The binder covered a largely hydrophobic surface of a HIT domain-containing protein, formed by a short N-terminal helix and neighbouring loops and rimmed with polar and charged side chains.

Target sequence: MKTIFSKIINKEIKADIVYEDDDIIAFKDIYPAAPIHILFVPKKEIQNLAYATEDDLILLGKIQLAIAKVARDLGIDKEGYRVVSNIGDFGGQTVQQMHYHLLGGKKLGTKMD

Starting binder, a 93-residue minibinder: SEFARRQGEANKEMIRSLYRYDYVSYRSKPYKDSRFGPRLEQLKKEAEGLADRVIALQAQNTPEALGKAEAAIAELKRVVDEAQGVLEEAQSQ

Folding the sequences together gives this model.
Amino acid sequence: MKTIFSKIINKEIKADIVYEDDDIIAFKDIYPAAPIHILFVPKKEIQNLAYATEDDLILLGKIQLAIAKVARDLGIDKEGYRVVSNIGDFGGQTVQQMHYHLLGGKKLGTKMD
Amino acid sequence: SEFARRQGEANKEMIRSLYRYDYVSYRSKPYKDSRFGPRLEQLKKEAEGLADRVIALQAQNTPEALGKAEAAIAELKRVVDEAQGVLEEAQSQ
């Protein structure tokens, strides 16, 4: 499956990359919902969390740690941030490739909808 | 520079259109065997060709290629708009 995230991973399209290693790429959302809005995408093609298996245990952990590292580097770790992954149509997933949102840089509301 | 600014804006517009394309393409899958299927498939192929063209033009990094890329992005937006319209019509049946 070739999505816009696949094109960014393959360097066909330029993005504002803030973190990258062999397994994960993270870049700024072009329509941020908060002053800090970064997408974390595993380079392994997985549709969403519902398609992850036990083989992905280490990768899923790496994603969470990369999010925490970037939040610390950006200085939002003490004030707090939100991590979201949308699964399926009802979950609001619009790109059919696994990704996590890091949102911060302002006080976020407690409403989850 | 003005050239760099235009390149950045063109890149953003391409990304916006590709987000929309990915969504429409995914949501169109259930209608592949409907009377709307052939038109949706044609528009998808056209959008994919335009995206490839924009990527190639952006890589040239010249004012002439940028102008052509901007035109191709506008056409990509129109194709995605049309595909969304066809999808909405299919959904209303």

All structures and shifts in binding came from computation, and none was checked by experiment.

The binder's first helix lay along this surface. Its I15, L18 and Y19 gathered around target I4, with Y19 also reaching target F5, I30 and V95. Binder N11 and D22 hydrogen-bonded to the backbone of target K14 and I4, respectively. Each variant below edited the binder and was compared with the running best, initially the starting design.

Variant 1, Y23→L with I55→V, had lower predicted affinity. In helix 1, L23 still lay against target T94, as the tyrosine had. In helix 2, I55 had spanned target K7, E12 and I13, but the shorter valine reached only E12. Binder L18 picked up K7, which perhaps did not make up for the thinner packing.

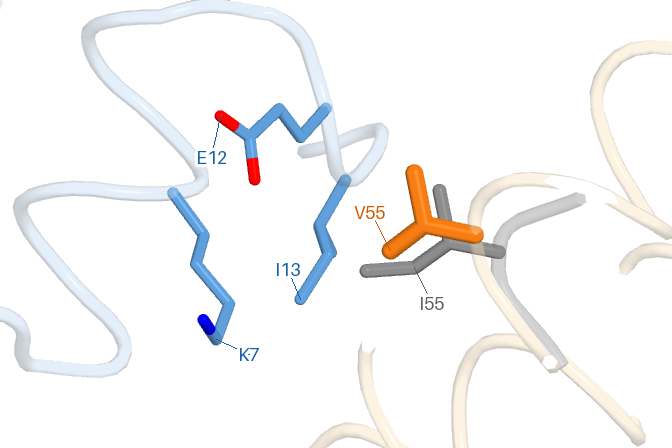
I55→V beside target K7, E12 and I13, with the old side chain gray, the new one orange and target residues blue. Each close-up shows one of several predicted models, with close polar atoms joined by dashes; the discussion ignores those that don't recur across predictions.

Variant 2 combined R16→M, Y23→F, Y26→R and R27→H, and predicted affinity was much lower. The original helix 1 residues had met target Y31, T94, Q96 and D89, respectively. The variant could not be placed reliably on the target, so its contacts and the role of each edit remained unknown.

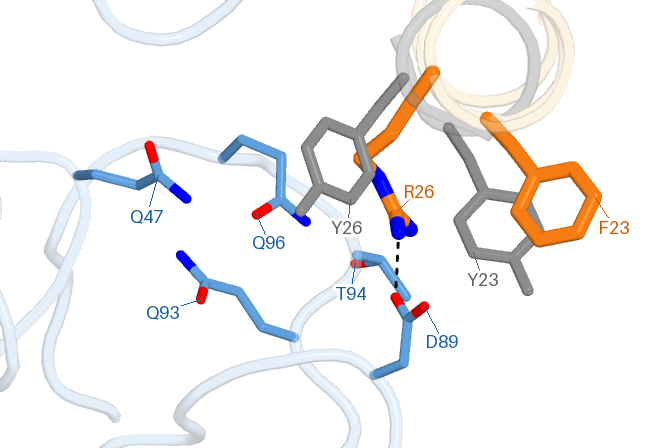
Y26→R and Y23→F with target Q47, D89, Q93, T94 and Q96.

With R27→H and E89→Q, variant 3 showed higher predicted affinity. R27 had formed a salt bridge with target D89, which the histidine only grazed. Binder position 89, in helix 3, had no lasting target contact before or after. The contacts did not explain the gain, though the salt bridge was evidently dispensable. Both edits entered the running best.

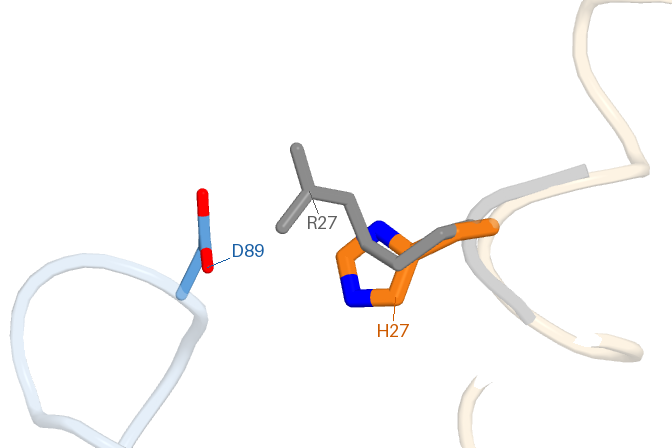
R27→H next to target D89.

R16→K and I55→A, in variant 4, lowered predicted affinity. Lysine kept the arginine's packing on target Y31, while alanine let go of target K7 and I13, although binder L18 gained both. Binder D52 also came close to target E12, so repulsion between the acids may have added to the cost of a smaller side chain at 55.

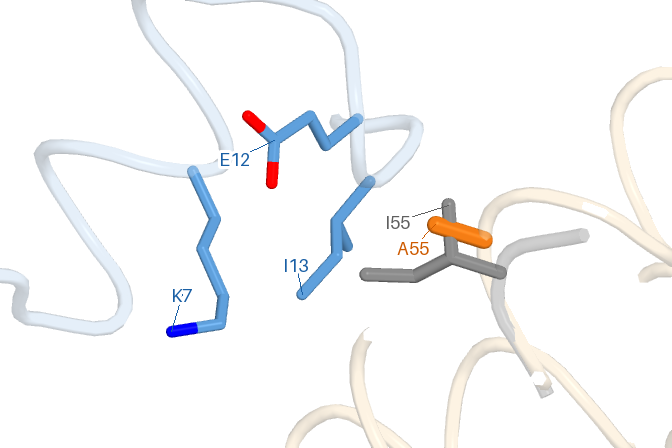
I55→A with target K7, E12 and I13.

Variant 5 carried I15→V, R16→L, Y26→S and I55→K, and its predicted affinity was far lower. No trustworthy pose emerged. I15 had packed on target I13 and I30, R16 on Y31 and Y26 on Q96, so shortening them may have stripped away useful surface. The lysine also put a charge where I55 had touched target K7 and I13.

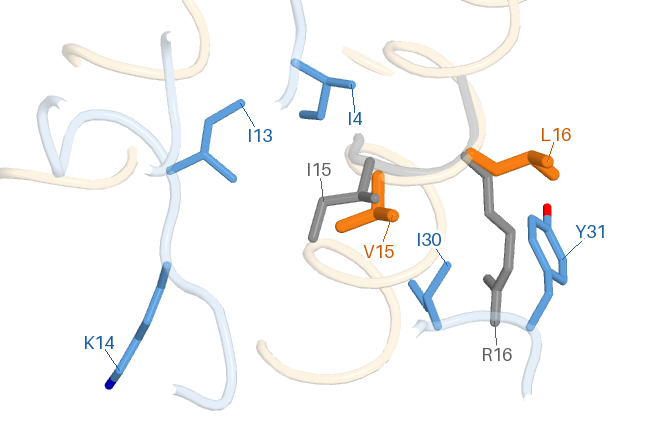
R16→L and I15→V, overlaid on the earlier design's pose, with target I4, I13, K14, I30 and Y31.

For variant 6, L18→F with D22→A, predicted affinity was much lower, and the binding pose was uncertain. L18 had rested on target I4, while D22 had touched target T3 and hydrogen-bonded to the I4 backbone. An alanine side chain cannot make that bond, and phenylalanine may have crowded I4.

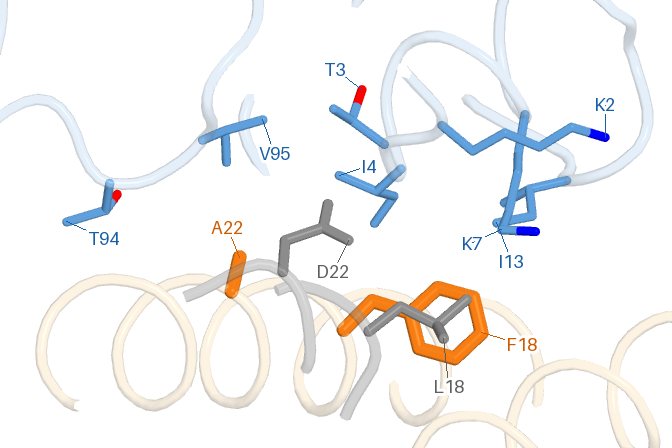
L18→F and D22→A around target T3, I4 and K7.

Variant 7 paired R16→L with D22→E and came out lower in predicted affinity. Leucine still met target Y31, and glutamate preserved both the T3 contact and the bond to the I4 backbone. However, binder Y23 lost target T94. The longer acid might have nudged the helix, but its effect could not be separated from losing the arginine.

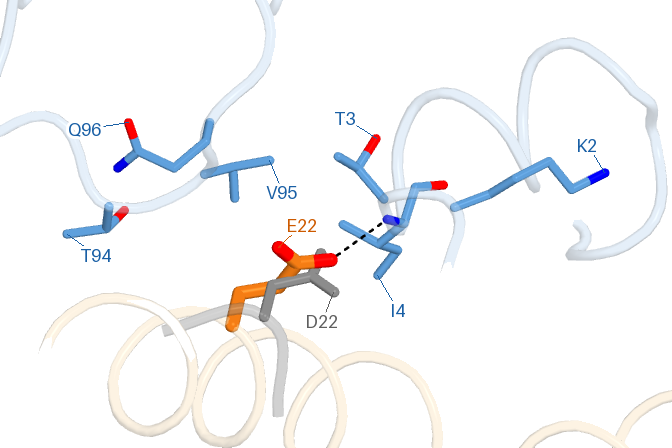
D22→E near target T3, I4 and T94.

M14→T and Y19→W left predicted affinity about the same in variant 8. Threonine only brushed target I13, where methionine had packed. Tryptophan kept target F5 and V95, gave up I4 and I30, reached L39 and hydrogen-bonded to T94. Binder L18 also gained target K7. Gains and losses may have cancelled, and neither edit was kept.

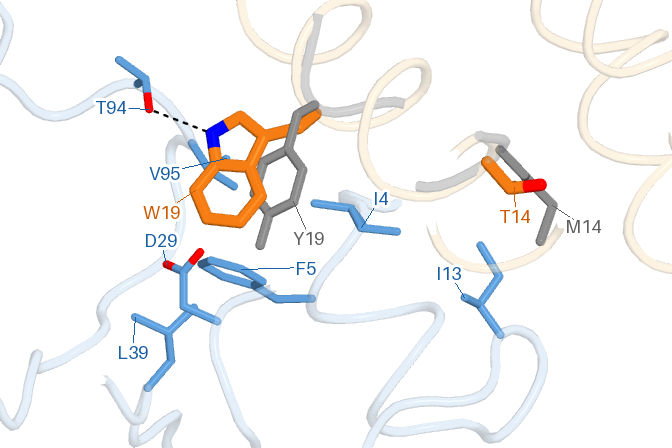
Y19→W and M14→T with target I4, F5, I13, L39, T94 and V95.

In variant 9, K12→R and M14→Y gave far lower predicted affinity. K12 had packed on target I30, which arginine scarcely reached. Tyrosine took over the methionine's contact with target I13, but binder I15 lost its own. The rigid ring may have displaced that nonpolar packing, a loss apparently not offset by a new hydrogen bond from binder R16 to target Y31.

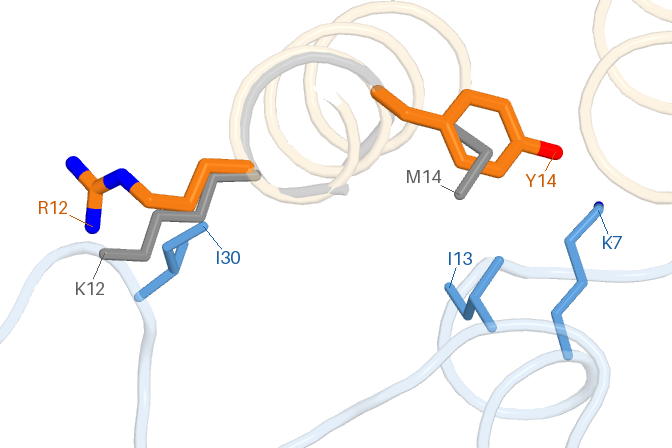
M14→Y and K12→R with target K7, I13 and I30.

Variant 10, R16→V with Y26→T, also had much lower predicted affinity. The new residues still touched target Y31 and Q96, respectively, so no change of partners explained the drop. Both are short and β-branched, and they may have covered less surface while supporting helix 1 less well.

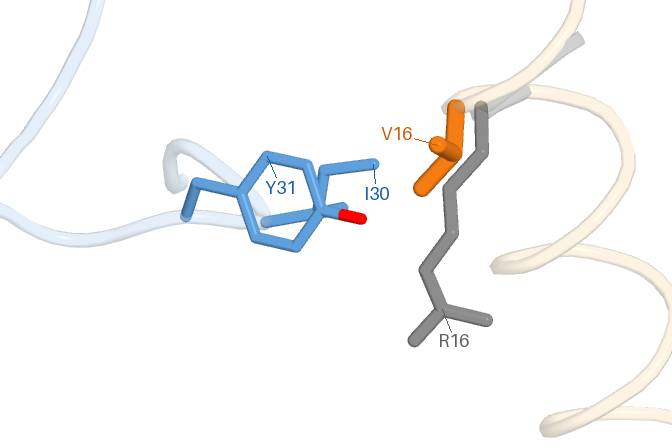
R16→V beside target I30 and Y31.

L18→T, Y23→I, Y26→F and K29→E made variant 11, whose predicted affinity was far lower. Positions 18, 23 and 26 kept their partners, target I4, T94 and Q96, and position 29 stayed out of steady contact. The unedited binder Y19, however, gained a hydrogen bond to target T94 while losing I4, F5 and I30. Trading that hydrophobic seat for a polar contact was a plausible cause.

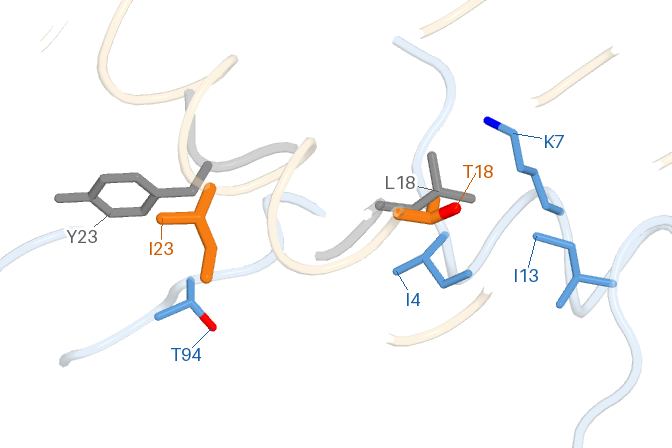
L18→T and Y23→I with target I4, K7, I13 and T94.

Variant 12 introduced P30→K, I73→V, A83→H and G85→A, and predicted affinity was higher. Position 30 lay in a loop and the others in helix 3, none in steady contact with the target before or after. Any benefit was presumably indirect, perhaps because alanine favors a helix more than glycine does. All four edits were carried forward.

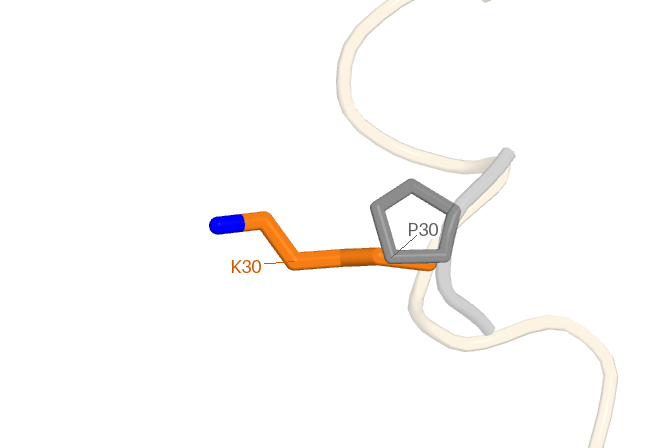
P30→K, with no target residue near enough to be drawn.

With K12→R, R16→E, L18→A and E48→K, variant 13 had lower predicted affinity. R12 only skimmed target I30 and Y31, while E16 packed on Y31 and hydrogen-bonded to it. A18 still touched target I4, and position 48 in helix 2 lost a faint contact with target M1. Binder H27 and I55 also parted from target D89 and K7, respectively. Sparser packing may have outweighed the added hydrogen bond.

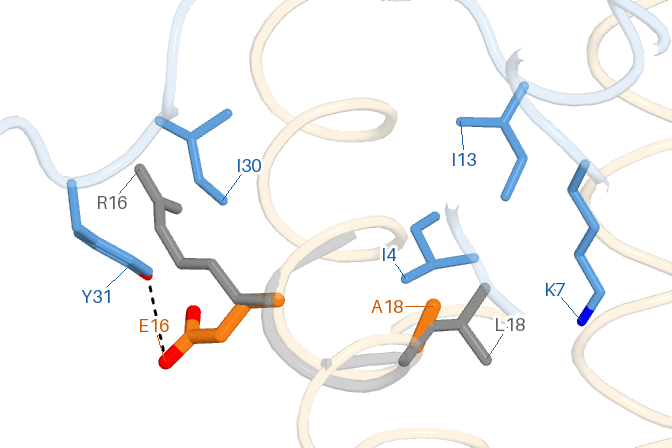
R16→E and L18→A with target I4, K7, I13, I30 and Y31.

Variant 14, L18→V with A51→I, raised predicted affinity. Valine maintained nonpolar packing on target I4. In helix 2, A51 had made no steady contact, whereas isoleucine reached target K7, whose long hydrocarbon stem can suit such a partner. Binder I55 gave up K7, and H27 lost target D89. The smaller valine and larger isoleucine may have fitted together well, though neither was tested alone. This became the running best.

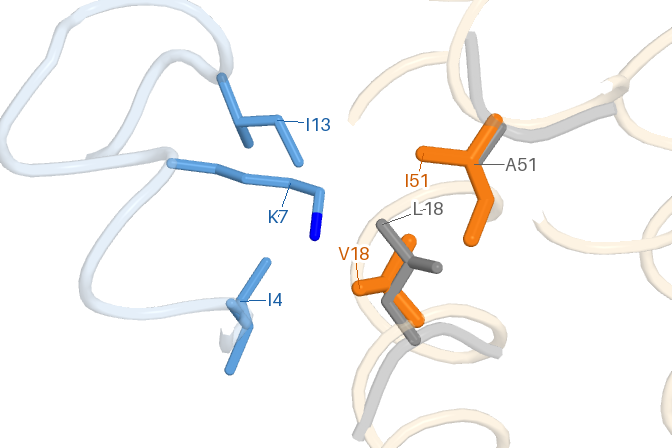
L18→V and A51→I with target I4, K7 and I13.

Variant 15 combined Q7→F, N11→I, Y23→I and I55→Y, with much lower predicted affinity and no dependable pose. Q7 in helix 1 had lacked a steady partner, but N11 had bonded to the backbone of target K14, which an isoleucine side chain cannot do. The edits at 23 and 55 also reshaped residues that had packed on target T94, and on E12 and I13.

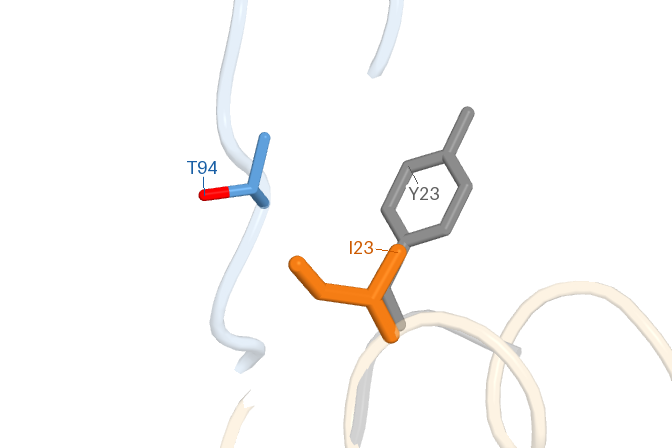
Y23→I, superimposed on the earlier design's pose, beside target T94.

For variant 16, with Q7→R, R16→Q, D22→Y and I51→M, predicted affinity was far lower, and the docking was unreliable. A bulky ring replaced the small acid that had bonded to the target I4 backbone, a likely mismatch. The residues packing on target Y31 and K7 changed too, so no single cause could be assigned.

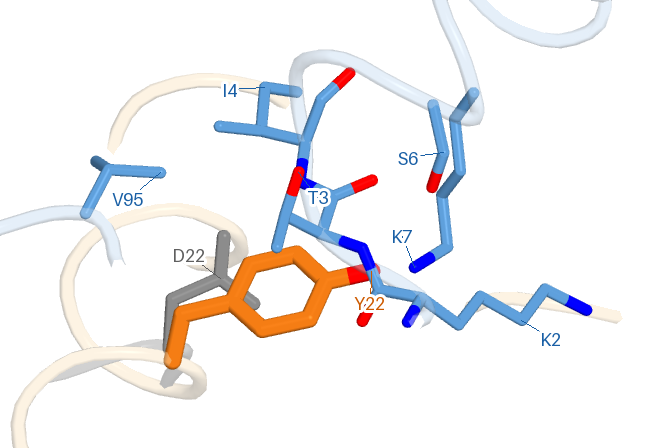
D22→Y, placed on the earlier design's pose, near target K2, T3, I4 and K7.

N11→D and D22→Q, in variant 17, gave much lower predicted affinity and left the pose unresolved. Both altered residues that had bonded to target backbone. Aspartate cannot donate a hydrogen bond as asparagine can, which may have mattered at target K14. Glutamine removed a negative charge well suited to the start of the target helix at I4.

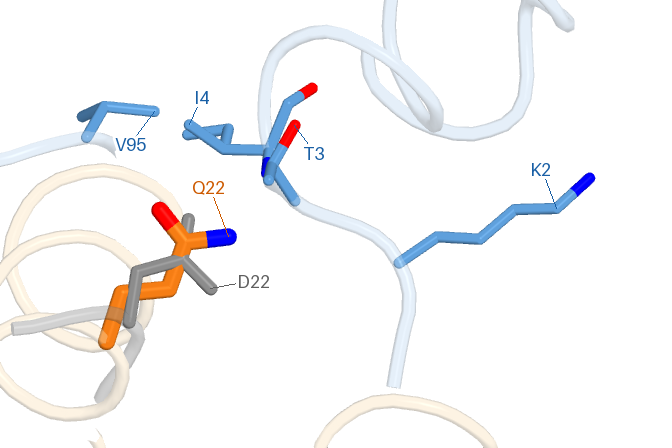
D22→Q with target K2, T3, I4 and V95.

The overall best was variant 14, with a confidently modelled interface and much higher predicted affinity than the start. It carried L18→V, R27→H, P30→K, A51→I, I73→V, A83→H, G85→A and E89→Q.

Final sequence: SEFARRQGEANKEMIRSVYRYDYVSYHSKKYKDSRFGPRLEQLKKEAEGLIDRVIALQAQNTPEALGKAEAAVAELKRVVDEHQAVLEQAQSQ

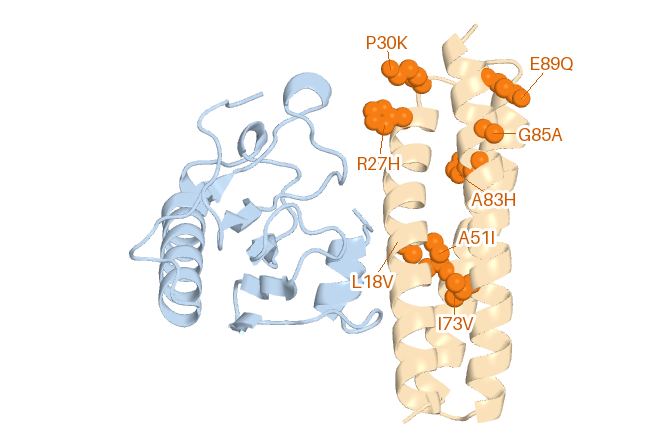
The whole final complex, with the target pale blue, the binder pale orange and side chains that differ from the start as orange spheres.

For this target, the predictions favor a hydrophobic centre on binder helix 1: isoleucine at 15 against target I4, I13 and I30, a compact nonpolar residue such as valine at 18 against I4, and a large aromatic at 19 against F5 and V95. They favor N11 and D22 on either side, bonding to the backbone of target K14 and I4. Long side chains complete the edges, with binder K12 on target I30, M14 on I13, R16 on Y31, and Y23 and Y26 on T94 and Q96. From helix 2, isoleucines at 51 and 55 cover target K7, E12 and I13, while a salt bridge to target D89 appears unnecessary.

The predictions argue against replacing binder N11, R16 or D22, shrinking positions 26 or 55, adding rings at 14 or 18, and trading hydrophobic packing for a hydrogen bond. Because every variant combined edits, these preferences remain inferences about individual positions.